# A two-helix minibinder on the strands of a YadA-like protein

A phenylalanine stands out in this site, just after a pair of glycines and close to the point where its strand turns into a short loop. It belongs to the target, a YadA-like family protein from Burkholderiaceae, whose sequence here may represent a single domain. The binder was a 64-residue miniprotein with two helices. Every effect described below was calculated from the interface of a predicted structure, and none was measured.

Target sequence: MGSTASGSNSTAIGTGSNDGGRSNVVAVGSAESARQVVNVAAGTQGTDAVNVNQLNAVSNQFTQSLNTVNNQLTQMQQQIQQTDSMAREGIAATAAMASIPHMDRDSNFAMGVGTATFQGQKAMAVGVQARVTENLKATLNGGFAGSQRVVGAGMLYQWK

Starting binder: SEERRRLLILELARAAGRLIAEVFEIAEESDEDGDEDEDEVFDRVLRKFLEGAEEFERILRRYN

Co-folded model of the target and the binder:
Amino acid sequence: MGSTASGSNSTAIGTGSNDGGRSNVVAVGSAESARQVVNVAAGTQGTDAVNVNQLNAVSNQFTQSLNTVNNQLTQMQQQIQQTDSMAREGIAATAAMASIPHMDRDSNFAMGVGTATFQGQKAMAVGVQARVTENLKATLNGGFAGSQRVVGAGMLYQWK
Amino acid sequence: SEERRRLLILELARAAGRLIAEVFEIAEESDEDGDEDEDEVFDRVLRKFLEGAEEFERILRRYN
Repeated sequence: MGSTASGSNSTAIGTGSNDGGRSNVVAVGSAESARQVVNVAAGTQGTDAVNVNQLNAVSNQFTQSLNTVNNQLTQMQQQIQQTDSMAREGIAATAAMASIPHMDRDSNFAMGVGTATFQGQKAMAVGVQARVTENLKATLNGGFAGSQRVVGAGMLYQWK
Repeated sequence: SEERRRLLILELARAAGRLIAEVFEIAEESDEDGDEDEDEVFDRVLRKFLEGAEEFERILRRYN
């Protein structure tokens, strides 16, 4: 075998192989003409060589994990968009309920309708108000925007 | 007559609940249709509201 290992504690394997003067190496080929090492069994110990099959297995595992993460990110983005739409619809519906005019002081019963828009969502609401006693008013309202429905009730006690 | 006022308030509350349910039905039908514009939905809600006001008035007359 025409090989040269000039470094201390080094070995050169194969015709035309040399260690480039490096110590403590096993050289396979040269800087100008690298050689493959074939028929390498899968490594099992921490200082063993690994083969291409082992590297491909790790690469495939990473690729599958990345695909899973990407799918989860897409699903999360869709959930965020859905939550955003539901929030805008709920706010618009509540604003419509809040826009219903208040009953006058000398009235005992009233009905109203309200409308509102918020962040591109339009809402409508209906409601009723009743003077239960001289000191007590009650309200019951319902509003909607898109797929959201809101119901509210309230009571007000007041003194003179 | 205090018992009559309590019955009146209860009947009006039930009418309000029916009106709210009917308005939500309009909203549900609009979602399924997809072609009805927002002005047409508003008109349907307003008409239903006015029908509710007539019911409200009938209830008030019964207890007057």

Each mutant was made from the working design, the best binder up to that point, and compared with it. The starting binder served first in that role, although it could not be placed on the target with confidence.

## The two helices and the strand face

The first mutant combined Ala16Gln in helix 1 with Val45Ile and Phe49Ser in helix 2, and it was predicted to bind worse. Like its parent, it had no reliable position on the target, so contacts could not explain the difference. Trading an aromatic ring for serine and a methyl group for a polar amide may have left less nonpolar surface to bind with, but no single edit could be blamed. All three were dropped.

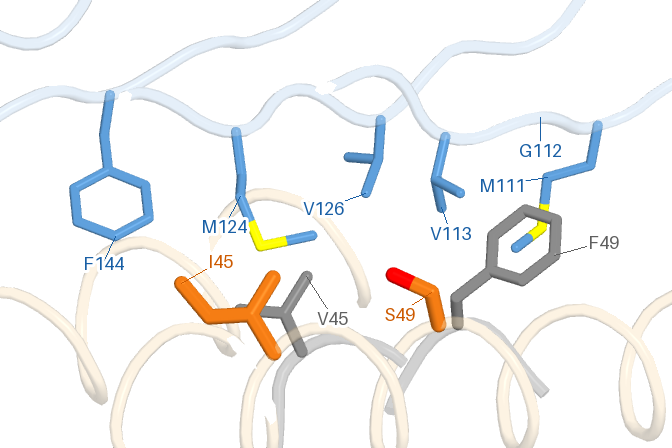
The binder edits Val45Ile and Phe49Ser near target Met111, Val113, Met124, Val126 and Phe144, with old side chains in gray, new ones in orange and target residues in blue. Here and below, any dashes link polar atoms that lie close in one sampled model; some don't hold up in repeat predictions, and the text doesn't count them.

With Arg5His in helix 1 and Gly52Met in helix 2, computed binding went up sharply. The binder now took a well-defined position, in which its His5 formed a hydrogen bond to the backbone of target Val132 and its Met52 brushed target Met111. Histidine can offer a hydrogen bond from a shorter, less flexible side chain than arginine, while methionine favors a helix much more than glycine does. Either property might have helped, and the two edits were never separated. This mutant became the working design.

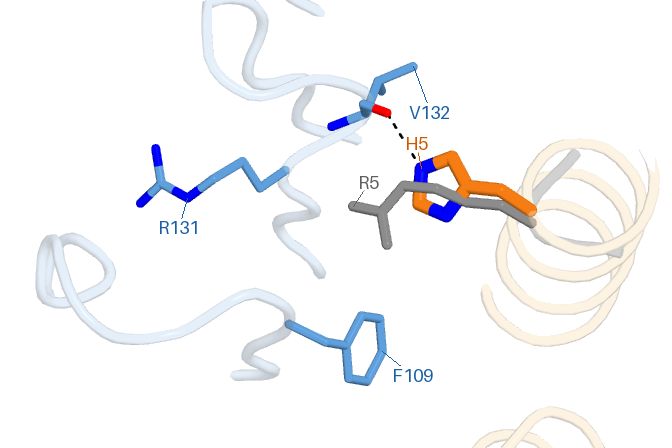
The binder edit Arg5His beside target Phe109, Arg131 and Val132.

## The rim at target Lys122 and the Ser147 loop

Glu38Thr, in helix 2, was predicted to be helpful. Both the old glutamate and the new threonine rested against target Lys122, so the contacts offered no clear reason. The glutamate had made no salt bridge with that lysine, and removing a charge from a very acidic stretch of the binder may have eased repulsion within it. Thr38 was carried forward.

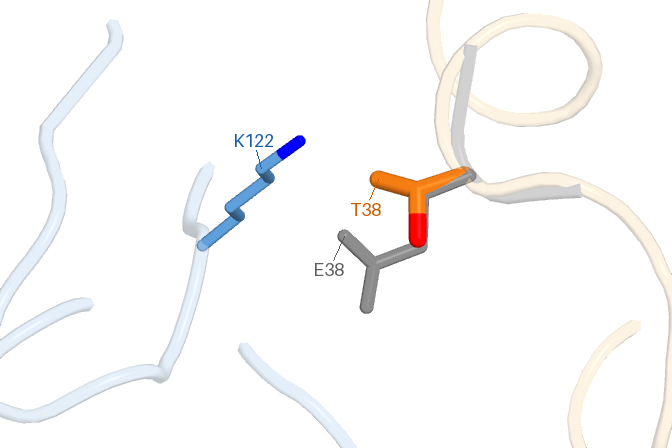
The binder edit Glu38Thr next to target Lys122.

Lengthening an acidic side chain at the end of helix 1, Asp31Glu, was predicted to be harmless but brought no gain. The aspartate had formed a salt bridge with target Arg149. Glutamate, longer by one methylene group, kept that bridge and also reached target Ser147 in the loop, lying against it and hydrogen bonding to its backbone. The extra contacts apparently added little, and the working design kept its aspartate.

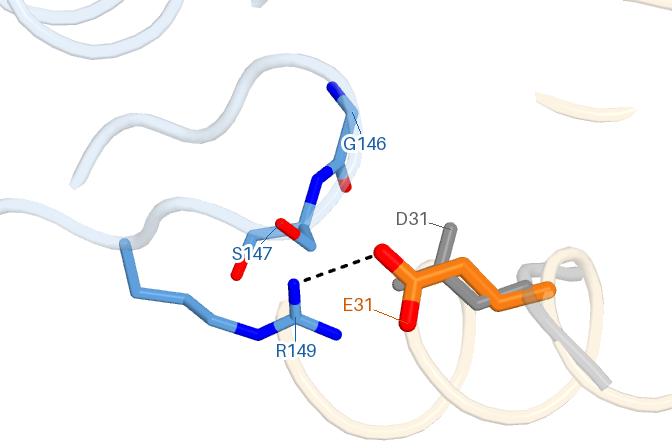
The binder edit Asp31Glu with target Gly146, Ser147 and Arg149.

Asp31Glu appeared again alongside Ile9Leu and Ala53Arg, and this mutant was expected to be a stronger binder. In helix 1, Ile9 had only grazed target Arg131 and Val132, whereas Leu9 settled against Val132. In helix 2, Arg53 leaned on target Met111 as the alanine had, presumably using the nonpolar stem of its side chain. Glu31 again touched Ser147 and bonded to its backbone, this time without the salt bridge to Arg149. Since Asp31Glu alone had been neutral, the gain probably involved one or both of the other edits. All three entered the working design.

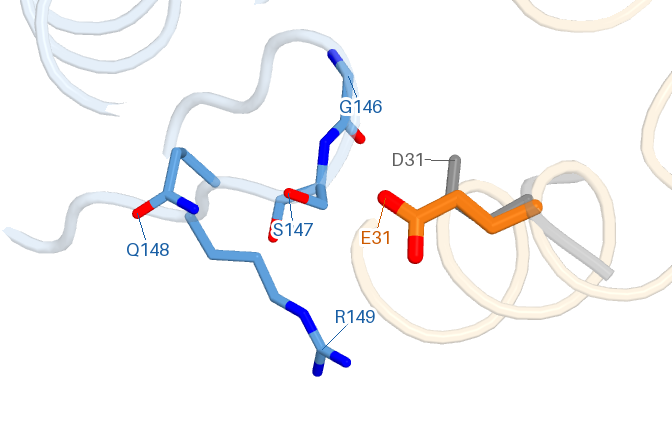
The binder edit Asp31Glu shown with target Gly146, Ser147, Gln148 and Arg149.

## Around target Phe144 and Arg149

Three edits in helix 1, Ile20Thr, Glu28Lys and Glu31Ser, were together predicted to be very damaging. Binder Ile20 had covered target Leu140, Asn141 and Gly142, but the smaller, more polar threonine kept only a faint touch on Gly142. Ser31 lost the hold on the loop. Lys28 skimmed target Arg149 just as the glutamate had, now bringing like charges together. Lost packing, a lost hydrogen bond and repulsion could each have contributed, and the mutant was discarded.

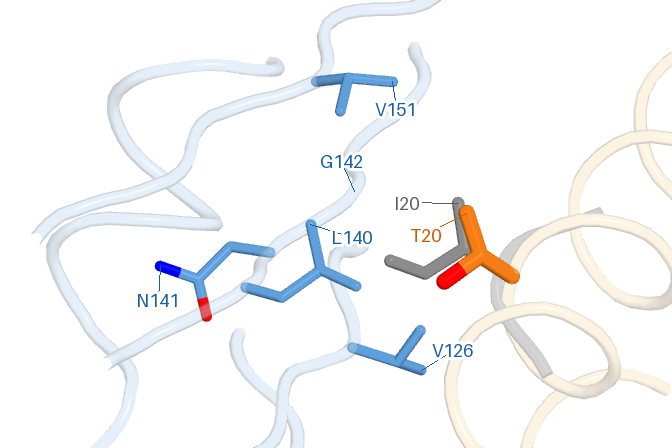
The binder edit Ile20Thr over target Val126, Leu140, Asn141, Gly142 and Val151.

Computed binding went down with the single edit Val41Tyr in helix 2. Tyrosine lay against target Phe144 as valine had, so the larger ring found no new partner. Meanwhile, binder Glu31 lost its hydrogen bond to the backbone of target Ser147. The added bulk may have shifted the neighboring part of the binder enough to disturb that contact. Val41 stayed.

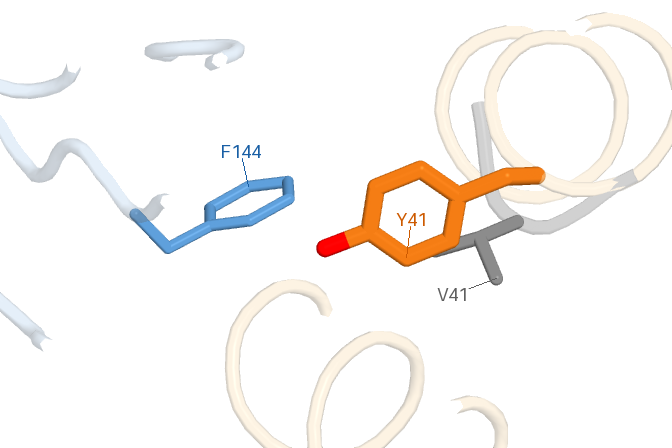
The binder edit Val41Tyr against target Phe144.

The mutant carrying Glu28Asp, Ser30Gly and Leu60Met was predicted to bind better. Where Glu28 in helix 1 had scarcely reached target Arg149, the shorter Asp28 formed a salt bridge with it, giving the arginine an acidic partner again. Position 30 had no lasting contact with the target as serine or as glycine. Near the end of helix 2, Met60 took over the leucine's contact with target Phe109. The salt bridge was the most visible change, but its share of the gain was not isolated. The working design took on all three edits.

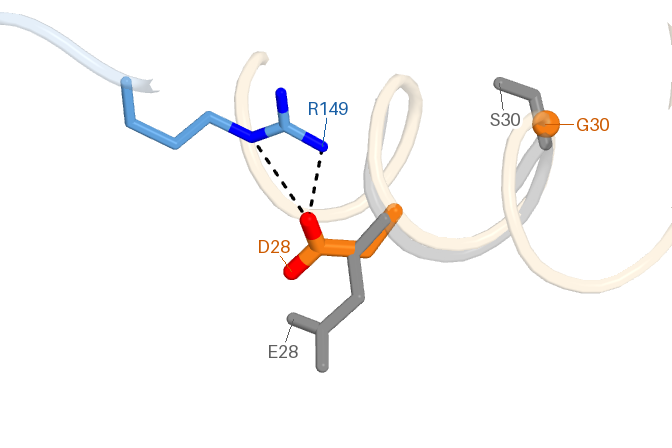
The binder edits Glu28Asp and Ser30Gly near target Arg149.

## Along helix 1

Ile20Asp, Phe24Arg and Ala27Ser together were expected to give a much weaker binder. In the working design, Ile20 lay across target Leu140 to Gly142, Phe24 spread over Gly142, Gly143, Phe144, Arg149 and Val151, and Ala27 met Phe144. The mutant could no longer be docked with confidence. Glycines have no side chain and leave a flat patch that large nonpolar groups can cover. Charged groups would be costly to bury there, and Arg24 would also have approached target Arg149. These were likely reasons for the loss, and none of the edits was kept.

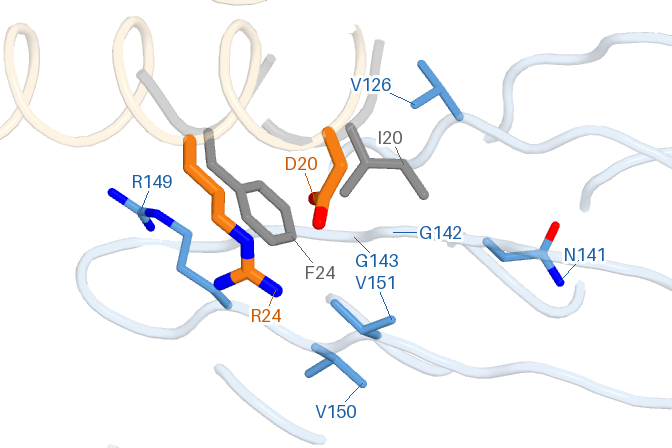
The binder edits Phe24Arg and Ile20Asp, laid onto the earlier design's pose, with target Val126, Gly142, Gly143, Arg149 and Val151.

Leu7Glu was predicted to be tolerated, leaving computed binding about level. Neither residue made a steady contact with the target, which probably explains why a new charge mattered so little at this point in the helix. The working design retained Leu7.

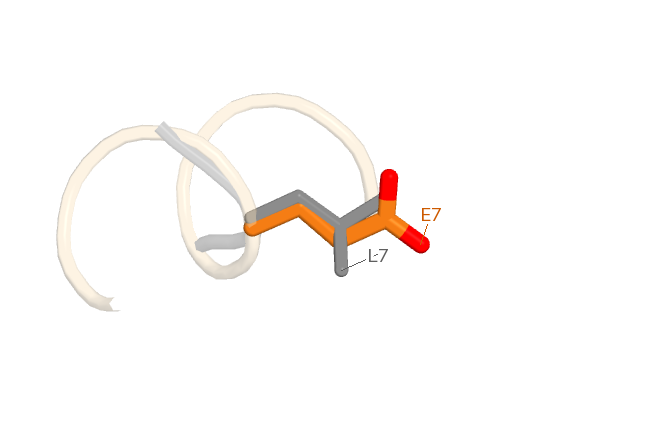
The binder edit Leu7Glu, with no target residue close enough to be drawn.

Computed binding also held steady with Ala13Gly. The alanine's methyl group had made only a glancing contact with target Leu140, and glycine gave that up. The contact seemed to be worth little, but removing it offered no advantage, so Ala13 remained.

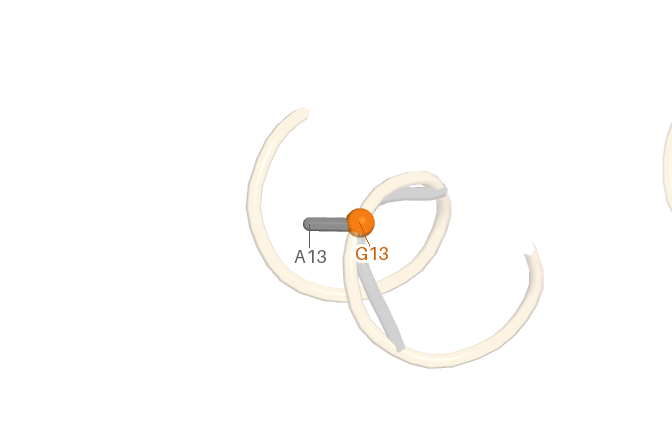
The binder edit Ala13Gly, with no target residue near enough to appear.

Val23Glu was predicted to be severely harmful. Binder Val23 had nestled against target Val126 and Phe144, and with glutamate in its place the binder had no dependable position on the target. Neither of those nonpolar neighbors can compensate a carboxylate for the water it loses on burial. Because this edit came alone, it gave direct evidence that the site disfavored an acidic side chain. The valine was retained.

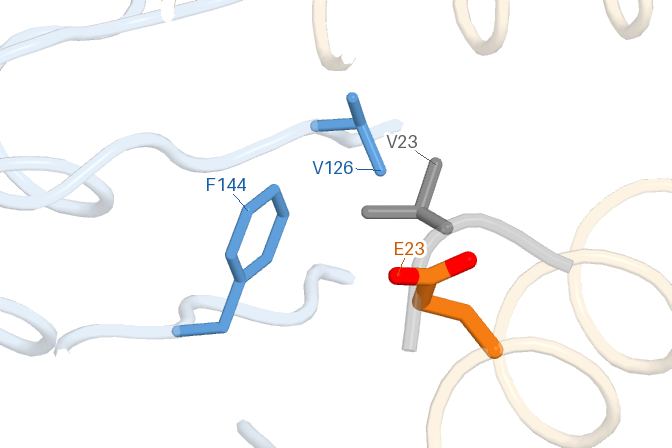
The binder edit Val23Glu beside target Val126 and Phe144.

## Both helices around target Phe144 and its loop

In helix 2, the combination of Val41Phe, Phe42Arg and Leu46His was predicted to bind far worse. Binder Val41 had touched target Phe144, Phe42 had spanned Lys122, Ala123, Met124 and Phe144, and Leu46 had rested on Val113 and Met124. No trustworthy arrangement of the complex emerged for the mutant. Arginine and histidine probably suited this largely nonpolar patch poorly, especially with target Lys122 near the new positive charge. A ring at position 41 may have added crowding, as suspected for tyrosine. The edits were rejected together.

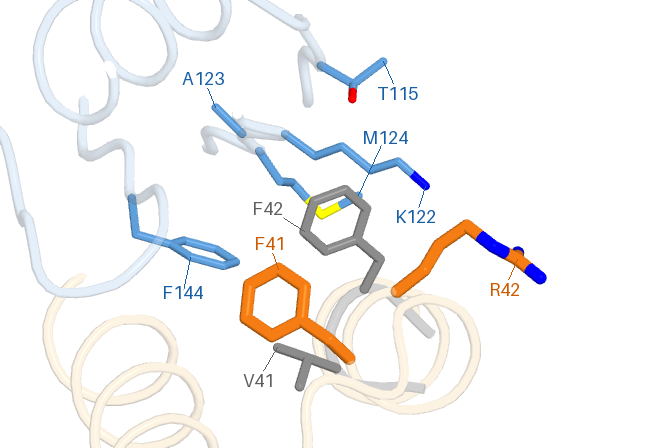
The binder edits Phe42Arg and Val41Phe, laid onto the earlier design's pose, near target Thr115, Lys122, Ala123, Met124 and Phe144.

Phe24Thr, in helix 1, was expected to make a weaker binder. The phenylalanine had covered target Gly142, Gly143, Phe144 and Val151 as well as Arg149, whereas threonine reached only Arg149. The binder still docked, but a small side chain apparently could not replace a broad ring over the glycine patch. Phe24 stayed in the working design.

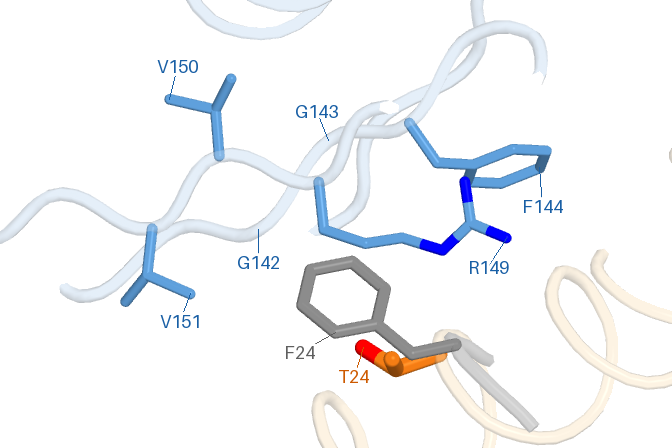
The binder edit Phe24Thr over target Gly142, Gly143, Phe144, Arg149 and Val151.

For Ile20Phe, Val41Ile and Phe42Tyr together, computed binding fell. Phe20 gained target Val126 and kept Leu140 and Asn141 but left Gly142, while neighboring binder Phe24 lost its contact with Gly143. Ile41 still touched target Phe144. Tyr42 stayed on Met124 and Phe144 and hydrogen bonded to the backbone of Ala123, but no longer lay against Lys122 or Ala123. Binder His5 also gained a hydrogen bond to the backbone of target Arg131. The larger side chains may have spoiled the close fit over the glycines by more than the new bonds repaid. None was carried forward.

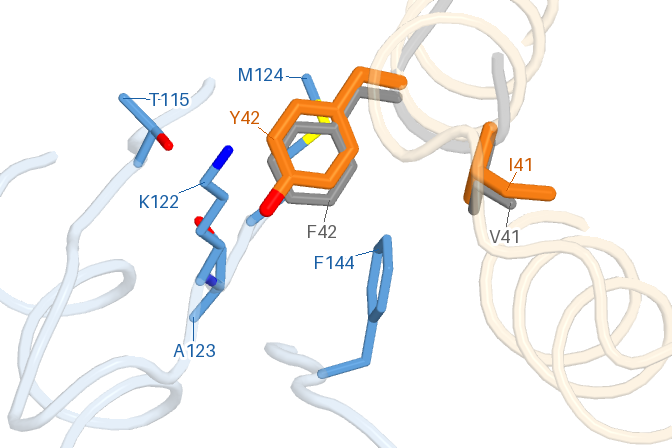
The binder edits Phe42Tyr and Val41Ile near target Thr115, Lys122, Ala123, Met124 and Phe144.

Glu31Asp, restoring the original residue, was predicted to be harmless. In the working design, Glu31 lay against target Gly146 and Ser147, and aspartate exchanged those contacts for a salt bridge with Arg149. As in the earlier single edit at this position, the two acids appeared roughly equivalent. The working design kept Glu31.

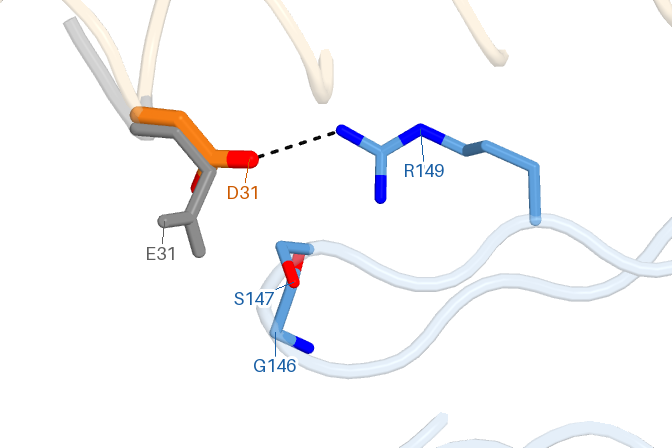
The binder edit Glu31Asp with target Gly146, Ser147 and Arg149.

## What the target wants from a binder

The best design overall was the one completed by Glu28Asp, Ser30Gly and Leu60Met. It also carried Arg5His, Ile9Leu, Asp31Glu, Glu38Thr, Gly52Met and Ala53Arg. It was predicted to bind far better than the starting binder, and its interface was modelled with confidence.

Final binder: SEERHRLLLLELARAAGRLIAEVFEIADEGEEDGDEDTDEVFDRVLRKFLEMREEFERIMRRYN

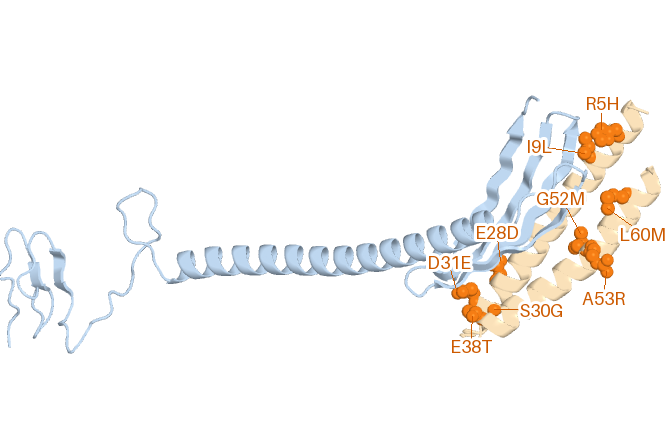
The whole final complex, with the target in pale blue, the binder in pale orange and side chains that differ from the start as orange spheres.

The predictions favored a nonpolar core around target Phe144 and the neighboring strands. Single edits supported a small hydrophobic residue at binder position 23, a broad aromatic ring at 24 and compact valine at 41. Grouped edits suggested, less firmly, keeping Ile20 over target Gly142, Ala27 against Phe144, and Phe42 and Leu46 on Met124. Binder Leu12, Ala16, Leu19, Val45, Phe49, Phe56 and Met60 extended this surface across the strands toward target Phe109, though none was tested alone.

At the edges, the favored design placed His5 and Leu9 at target Val132, Thr38 at Lys122, Arg53 on Met111 and Asp28 opposite Arg149. Either acid served at binder position 31, and positions 7 and 13 each tolerated the one edit tried. The predictions argued against putting charges in the core, shrinking the side chains that covered the glycines, or adding bulk where the fit was already close. They also suggested caution with positive charges beside target Arg149.